The target is a DUF4873 domain-containing protein from Streptomycetaceae.

Target sequence: MGTSSYEGPAMVLAGGLEIRVHAELTAETPRHGQTGWRGTLQAEEAGEDFESMHESHSGRLRLYDGREGAFTVTRAVQGFGRTTLRITGSGSIPF

Starting nanobody binder, numbered sequentially along the chain: QVQLVESGGGLVQPGRSLRLSCAASGYDLEGSYDAWYRQAPGKQRELVASISISGSTEYADSVKGRFTISRDNGKNTVYLQMNSLKPEDTAVYYCNVELDDYWGQGTQVTVSS

A model of the two together, with the target as the first chain:
């Protein structure tokens, strides 16, 4: 099928840090023949490192099977006792 | 151009139900993180319910067990089913899509005898 998505554990790699997250990712509808990706990240464990990710604005995401993709952080929202990051892929879809 | 239109608010007696709708145009809700917020007079806007990209839901403690958020991708609409309404639920309810990117204009809910 043409639907590409990922839901599951992943690792954020930023600034020498590794942060375990739950990732929900989806492919974007192509514009001008290019397919992008986006999604949300929520840390598995509370920590200041994840909450400060939006200051770095970028990172790499390593999926459960080892595939990696680069991303930028576009939003950070607090709710229900945790931070959710909205990300946009800055390269090829890793899933 | 993204537009979000909330509807379904009104005046109801305590204990009754309402279903709020947020119909989206110009944006596909099937891949979005959507939420309902509310704001009572003189209070700050608060997050009431959210539905994730995968469909997972979360609720504020004050509405757990009474409110249910859902999304109908075929109608490009997100809903808030509000049961067992209390006077404390009186507020303007706002639909929000993609974590603050897009907001509706709000729909008034008033729970009063």
């Amino acid at each position: 099928m043409g639907t590409s998505s990922y839901e599951g554990p992943a690792m954020v790699l930023a600034g020498g840090l590794e942060i375990r997250v739950h990732a929900e990712l989806t492919a974007e509808t192509p514009r001008h023949g290019q397919t992008g990706w986006r999604g949300t990240l929520q840390a598995e464990e509370a920590g200041e490192d994840f909450e400060s990710m939006h200051e770095s604005h970028s990172g790499r995401l390593r999926l459960y099977d080892g595939r990696e993709g680069a991303f930028t952080v576009t939003r950070a929202v607090q709710g229900f006792g945790r931070t959710t990051l909205r990300i946009t892929g800055s390269g090829s879809i890793p899933f | 151009q993204v537009q979000l239109v909330e509807s379904g608010g009104g005046l109801v007696q305590p204990g009754r139900s309402l279903r709020l709708s947020c119909a989206a145009s110009g944006y596909d809700l099937e891949g979005s993180y959507d939420a309902w917020y509310r704001q009572a007079p003189g209070k700050q806007r608060e997050l009431v319910a959210s539905i994730s990209i995968s469909g997972s839901t979360e609720y504020a403690d004050s509405v757990k067990g009474r409110f249910t958020i859902s999304r109908d991708n075929g109608k490009n609409t997100v809903y808030l089913q509000m049961n067992s309404l209390k006077p404390e639920d009186t507020a303007v309810y706002y639909c929000n899509v993609e974590l603050d990117d897009y907001w509706g204009q709000g729909t008034q809910v008033t729970v009063s005898s």

All structures and binding effects described here are computed predictions, not measurements.

The first variant, carrying I to E at position 53 and E to Y at position 58, was predicted to bind far worse than the parent sequence. In CDR2, I53 had rested against target E24 and G39, while E58 formed a salt bridge with target R82. The variant had no reliable pose, but it probably suffered from placing an acid beside target E24 and removing a charge pair.

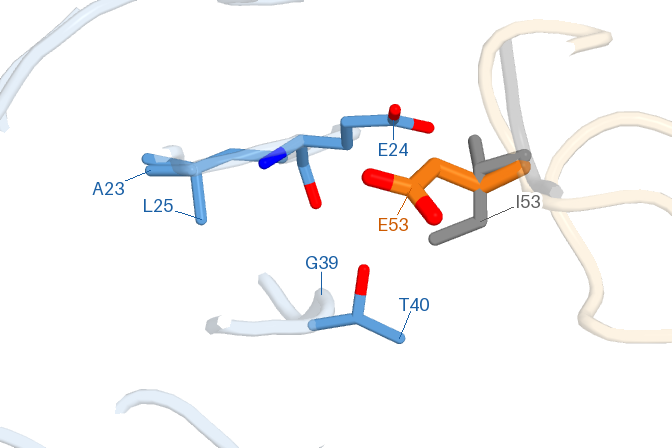
I to E at position 53, overlaid on the parent pose near target E24 and G39, with the old side chain gray, the new one orange and target residues blue. In every panel, a dashed line is a polar contact in that particular model; only those that persist from model to model count as bonds in the text.

Between the parent sequence and a variant with S to G at positions 52 and 54, the better predicted binder was the parent. Both serines had hydrogen-bonded to target E24, and S54 also to target E7. Glycine lacks the hydroxyl and may have loosened CDR2, though the new contacts were uncertain.

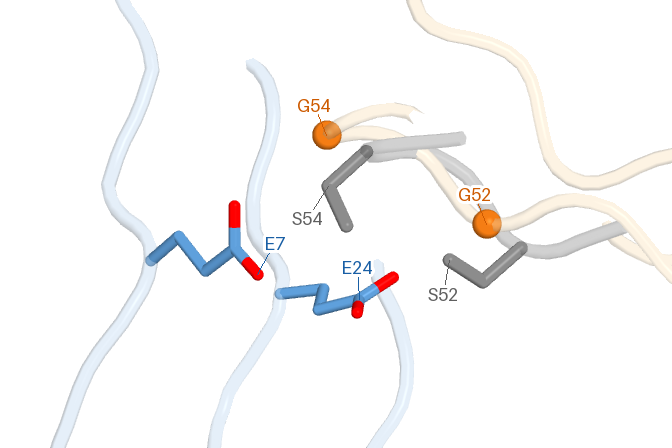
S to G at positions 52 and 54, with target E7 and E24.

When Y to L at position 27 and S to W at position 54 were made, binding was expected to be poorer. Y27 had only grazed target R38, whereas S54 sat against target E7 and E24. No dependable pose emerged, but tryptophan may have been too bulky there.

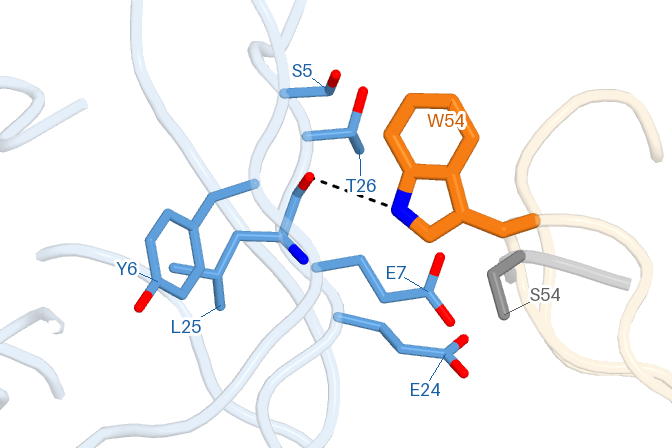
S to W at position 54, with target Y6, E7 and E24.

With E to D at position 58 and L to P at position 99, modelled binding was far weaker than for the parent sequence. E58 had contacted target F80 and R82, and L99 in CDR3 had lain against target V77 and R86. The variant could not be placed confidently; a shorter acid or proline's constrained backbone could have disturbed these contacts.

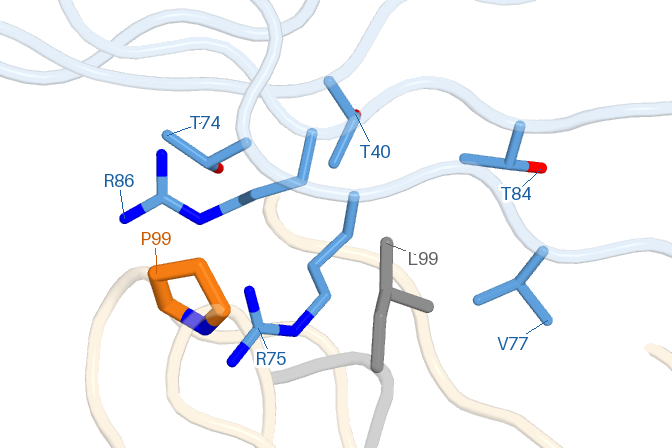
L to P at position 99, overlaid on the parent pose near target V77, T84 and R86.

Substituting S to A at position 54 and E to D at position 98 raised predicted binding. A54 gave up the hydroxyl's hydrogen bonds but nestled against target E7 and E24, keeping the backbone hydrogen bond to the latter. E98 had paired with target R38; D98 kept that salt bridge and added another, plus a backbone hydrogen bond, to target R86. Either substitution could have helped, and both entered the parent sequence.

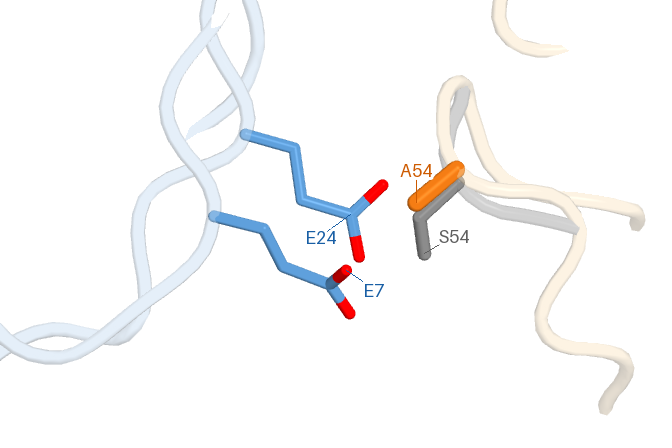
S to A at position 54, with target E7 and E24.

A variant carrying A to G at position 54 and E to D at position 58 fell far short of the parent sequence in predicted binding. Its pose was unresolved. Glycine removed the methyl group beside target E7 and E24, and aspartate shortened the side chain reaching target F80 and R82, plausibly loosening both patches.

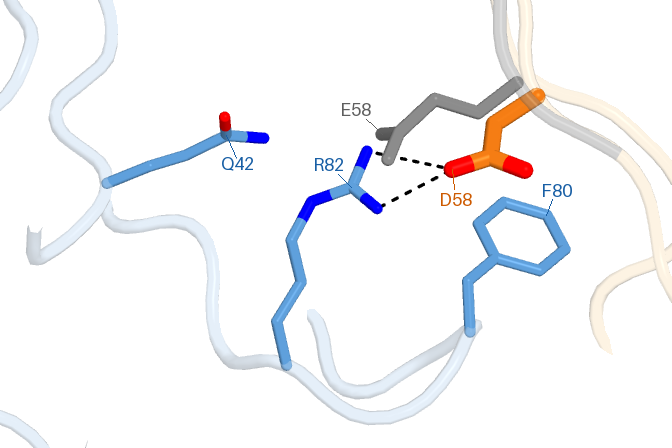
E to D at position 58, with target Q42, F80 and R82.

Of the parent sequence and a variant with G to E at position 31 and A to N at position 54, the parent was by far the better predicted binder. G31 in CDR1 had made a backbone hydrogen bond to target R38, and A54 one to target E24. Larger side chains may have obstructed these close approaches, although no trustworthy pose showed it.

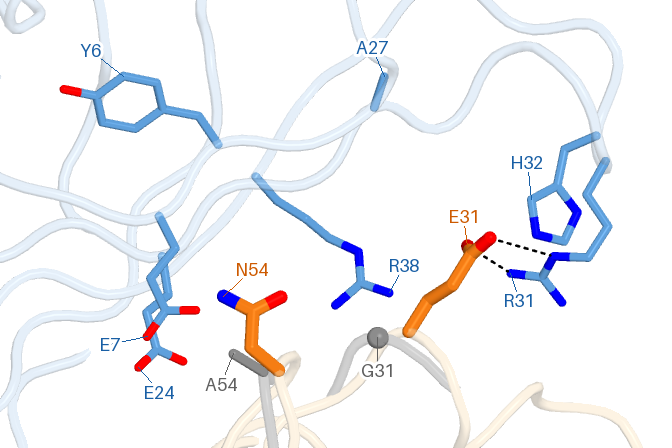
G to E at position 31 and A to N at position 54, with target E7, E24 and R38.

Once E to S at position 30 and D to T at position 34 were made, binding was expected to be much poorer. E30 had merely brushed target R38, D34 had no persistent target contact, and the variant's placement was uncertain. The contacts did not explain the loss.

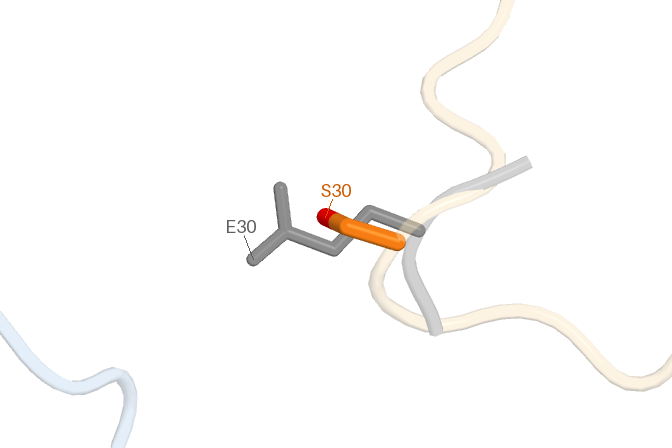
E to S at position 30, with no target residue near enough to draw.

With S to R at position 56 and Y to H at position 59, computed binding was stronger than for the parent sequence. S56 had scarcely reached the target, but R56 lay against target H22, formed a salt bridge with target E24 and hydrogen-bonded to target Q42. These gains apparently outweighed the nearby like charge of target R82 and a lost backbone hydrogen bond from L99 to target R75. Position 59 only skimmed target F80 before and after, though its contribution was not isolated. Both substitutions were carried forward.

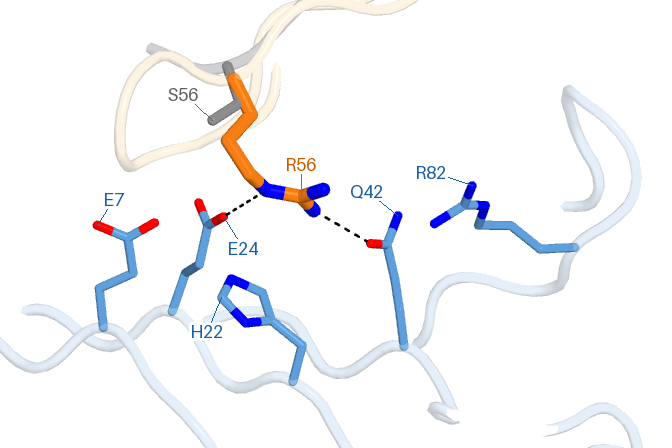
S to R at position 56, with target H22, E24, Q42 and R82.

Substituting A to P at position 54 and L to D at position 99 sharply lowered predicted binding and left no reliable pose. Proline lacks an amide hydrogen, which could have broken the backbone hydrogen bond to target E24. Aspartate probably suited the surface at target V77 and T84 less than nonpolar leucine had.

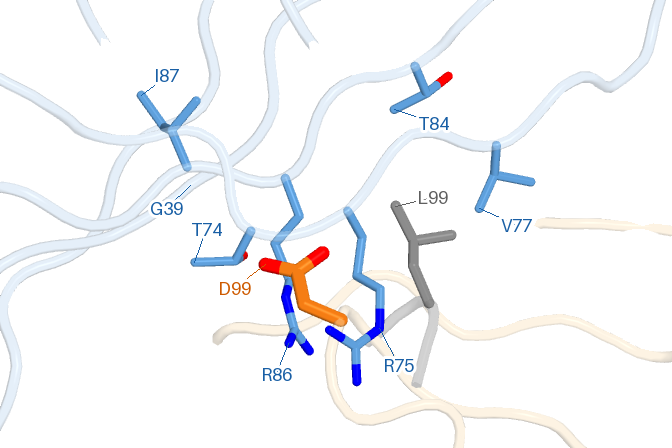
L to D at position 99, overlaid on the parent pose near target V77, T84 and R86.

The variant carrying G to M at position 31 and L to W at position 99 greatly underperformed the parent sequence in modelled binding. M31 kept the backbone hydrogen bond to target R38 and reached target T3 and T26. W99 spread beyond target V77 and T84 onto target T40, R75 and R86, while binder Y33 lost its contact with target T40. The larger residues may have gained contacts at the expense of overall fit.

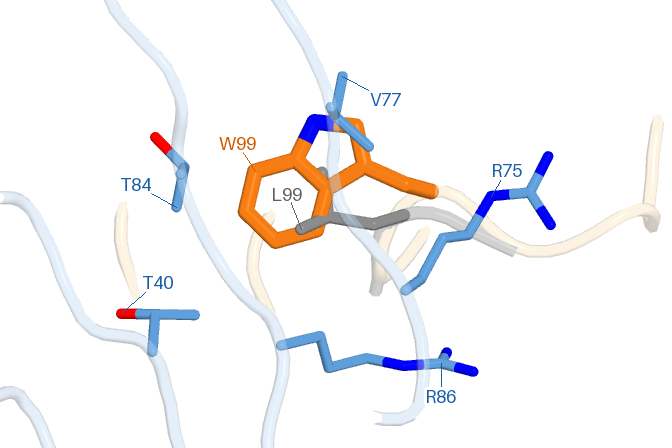
L to W at position 99, with target T40, R75, V77, T84 and R86.

Between the parent sequence and a variant with R to S at position 56 and E to D at position 58, the prediction favored the parent. D58 still met target F80 and paired with target R82, but S56 lost arginine's contacts with target H22, E24 and Q42. That loss seemed the likelier cause, though the shorter acid may have contributed.

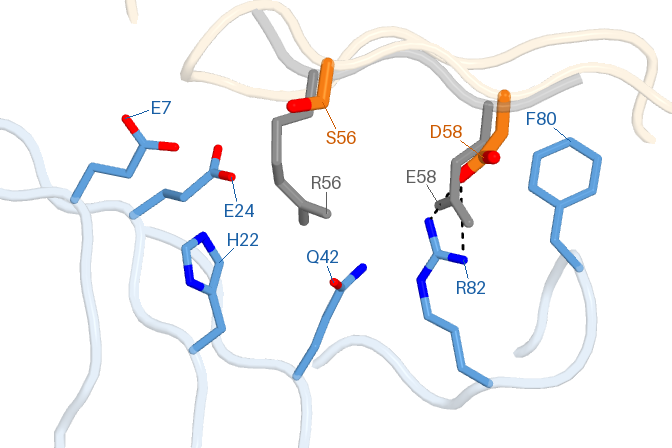
R to S at position 56 and E to D at position 58, with target H22, E24, Q42, F80 and R82.

When H to Y at position 59 and L to V at position 99 were made, binding was expected to be far poorer. Position 59 stayed marginal, while V99 lost target V77 and T84 and only grazed target R86. The binder shifted: L47 left target G79 and A54 stopped packing against target E24, while binder Y27, S50 and N96 gained contacts with target R38, F80 and R75, respectively. Valine may have been too short to anchor CDR3.

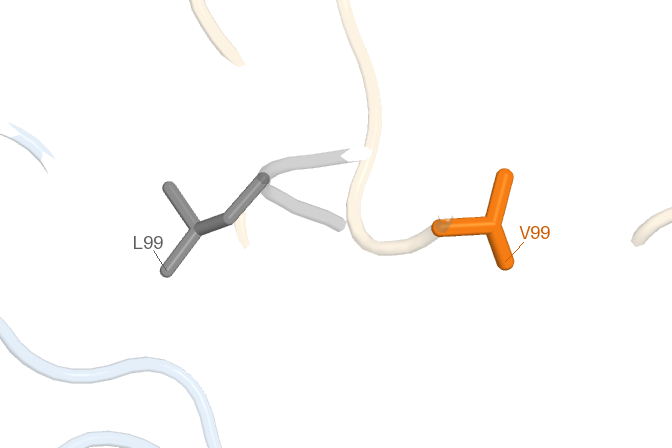
L to V at position 99, with the parent overlaid on the variant's pose and no target residue near enough to draw.

With E to S at position 30 and D to E at position 101, predicted binding was stronger than for the parent sequence. D101 had hardly touched target R75, whereas the longer E101 lay against it and formed a salt bridge. Position 30 had no lasting contact either way. Y27 gained a hydrogen bond to target R38. Among backbone hydrogen bonds, L99 regained target R75, G31 switched from target R38 to R86, and D98 lost target R86. Both substitutions were kept, and the tolerance of S30 here suggested that T34 had caused the earlier loss.

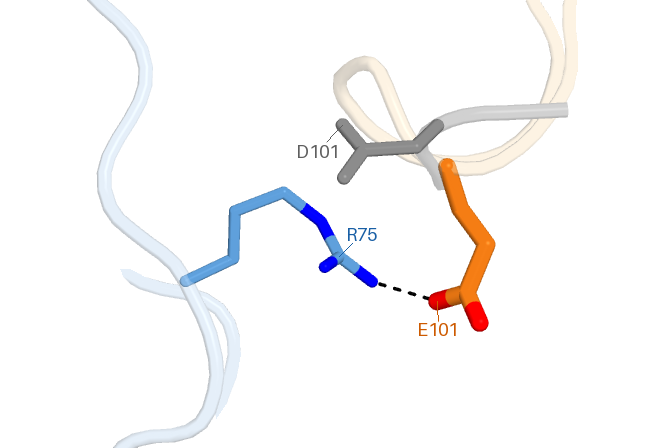
D to E at position 101, with target R75.

Substituting D to T at position 28 and G to A at position 31 lowered computed binding. Position 28 stayed off the interface, and the backbone hydrogen bond at position 31 returned from target R86 to R38. CDR3 gained contacts with target R75 and R86, but Y33 lost its hydrogen bond to target Q42, I53 left target T40, and E101 no longer rested against target R75. Even a methyl group may have nudged the loops out of place.

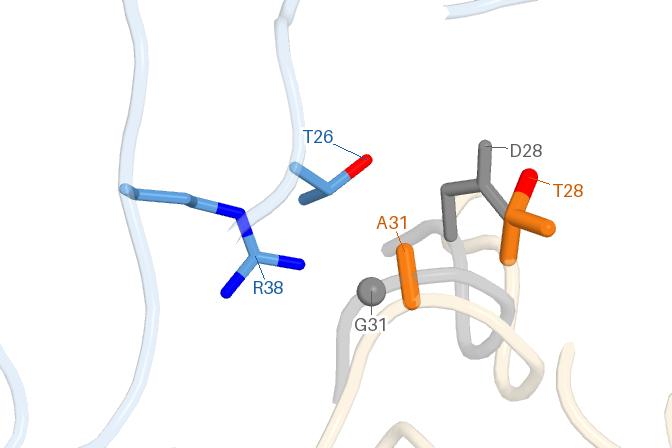
D to T at position 28 and G to A at position 31, with target T26 and R38.

A variant carrying D to T at position 28 and D to G at position 100 underperformed the parent sequence in predicted binding. D100 had leaned on target V77, whereas G100 only brushed target R75. G31 switched back to target R38 and D98 engaged target R86 more closely, but I53 and E101 again lost their packing against target T40 and R75. Glycine may have loosened CDR3, although T28, despite making no steady contact, was common to both variants with this shift.

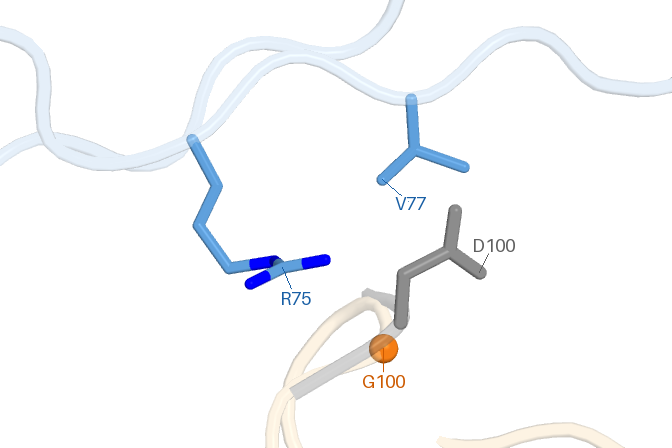
D to G at position 100, with target R75 and V77.

The best design, predicted to bind far better than the starting nanobody, combined E to S at position 30, S to A at 54, S to R at 56, Y to H at 59, E to D at 98 and D to E at 101.

Final sequence: QVQLVESGGGLVQPGRSLRLSCAASGYDLSGSYDAWYRQAPGKQRELVASISIAGRTEHADSVKGRFTISRDNGKNTVYLQMNSLKPEDTAVYYCNVDLDEYWGQGTQVTVSS

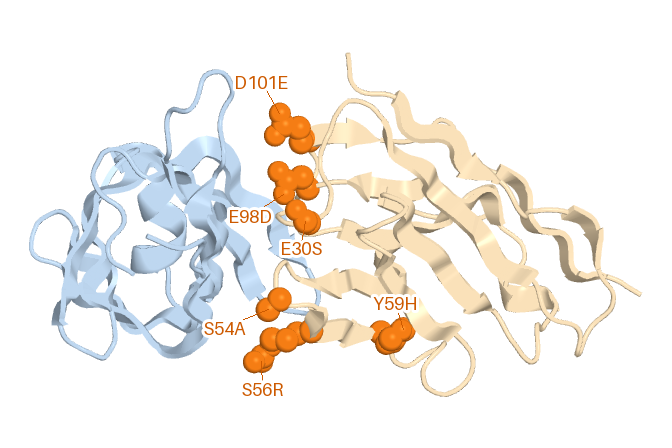
The final complex, with the target pale blue, the binder pale orange and the substituted side chains as orange spheres.

The predictions favored a binder matching two oppositely charged regions of this target. Facing acidic target E7 and E24, they favored a hydroxyl at S52, nonpolar I53, small A54 and long, positive R56. Facing the target's arginines, they favored acids of suitable length: E58 for target R82, D98 for target R38 and R86, and E101 for target R75. Packing came from Y33 on target T40 and T84, framework L47 on target G79 and F80, and L99 and D100 on target V77.

Because substitutions came in pairs, individual preferences remain inferences. With that caution, the predictions argued against replacing L99 with a shorter, bulkier, charged or rigid residue, adding a side chain at G31, putting an acid at position 53, or shortening E58. They also disfavored glycine, proline or larger residues at position 54 and glycine at 52 or 100, and supported keeping D28 and D34 even though neither steadily touched the target.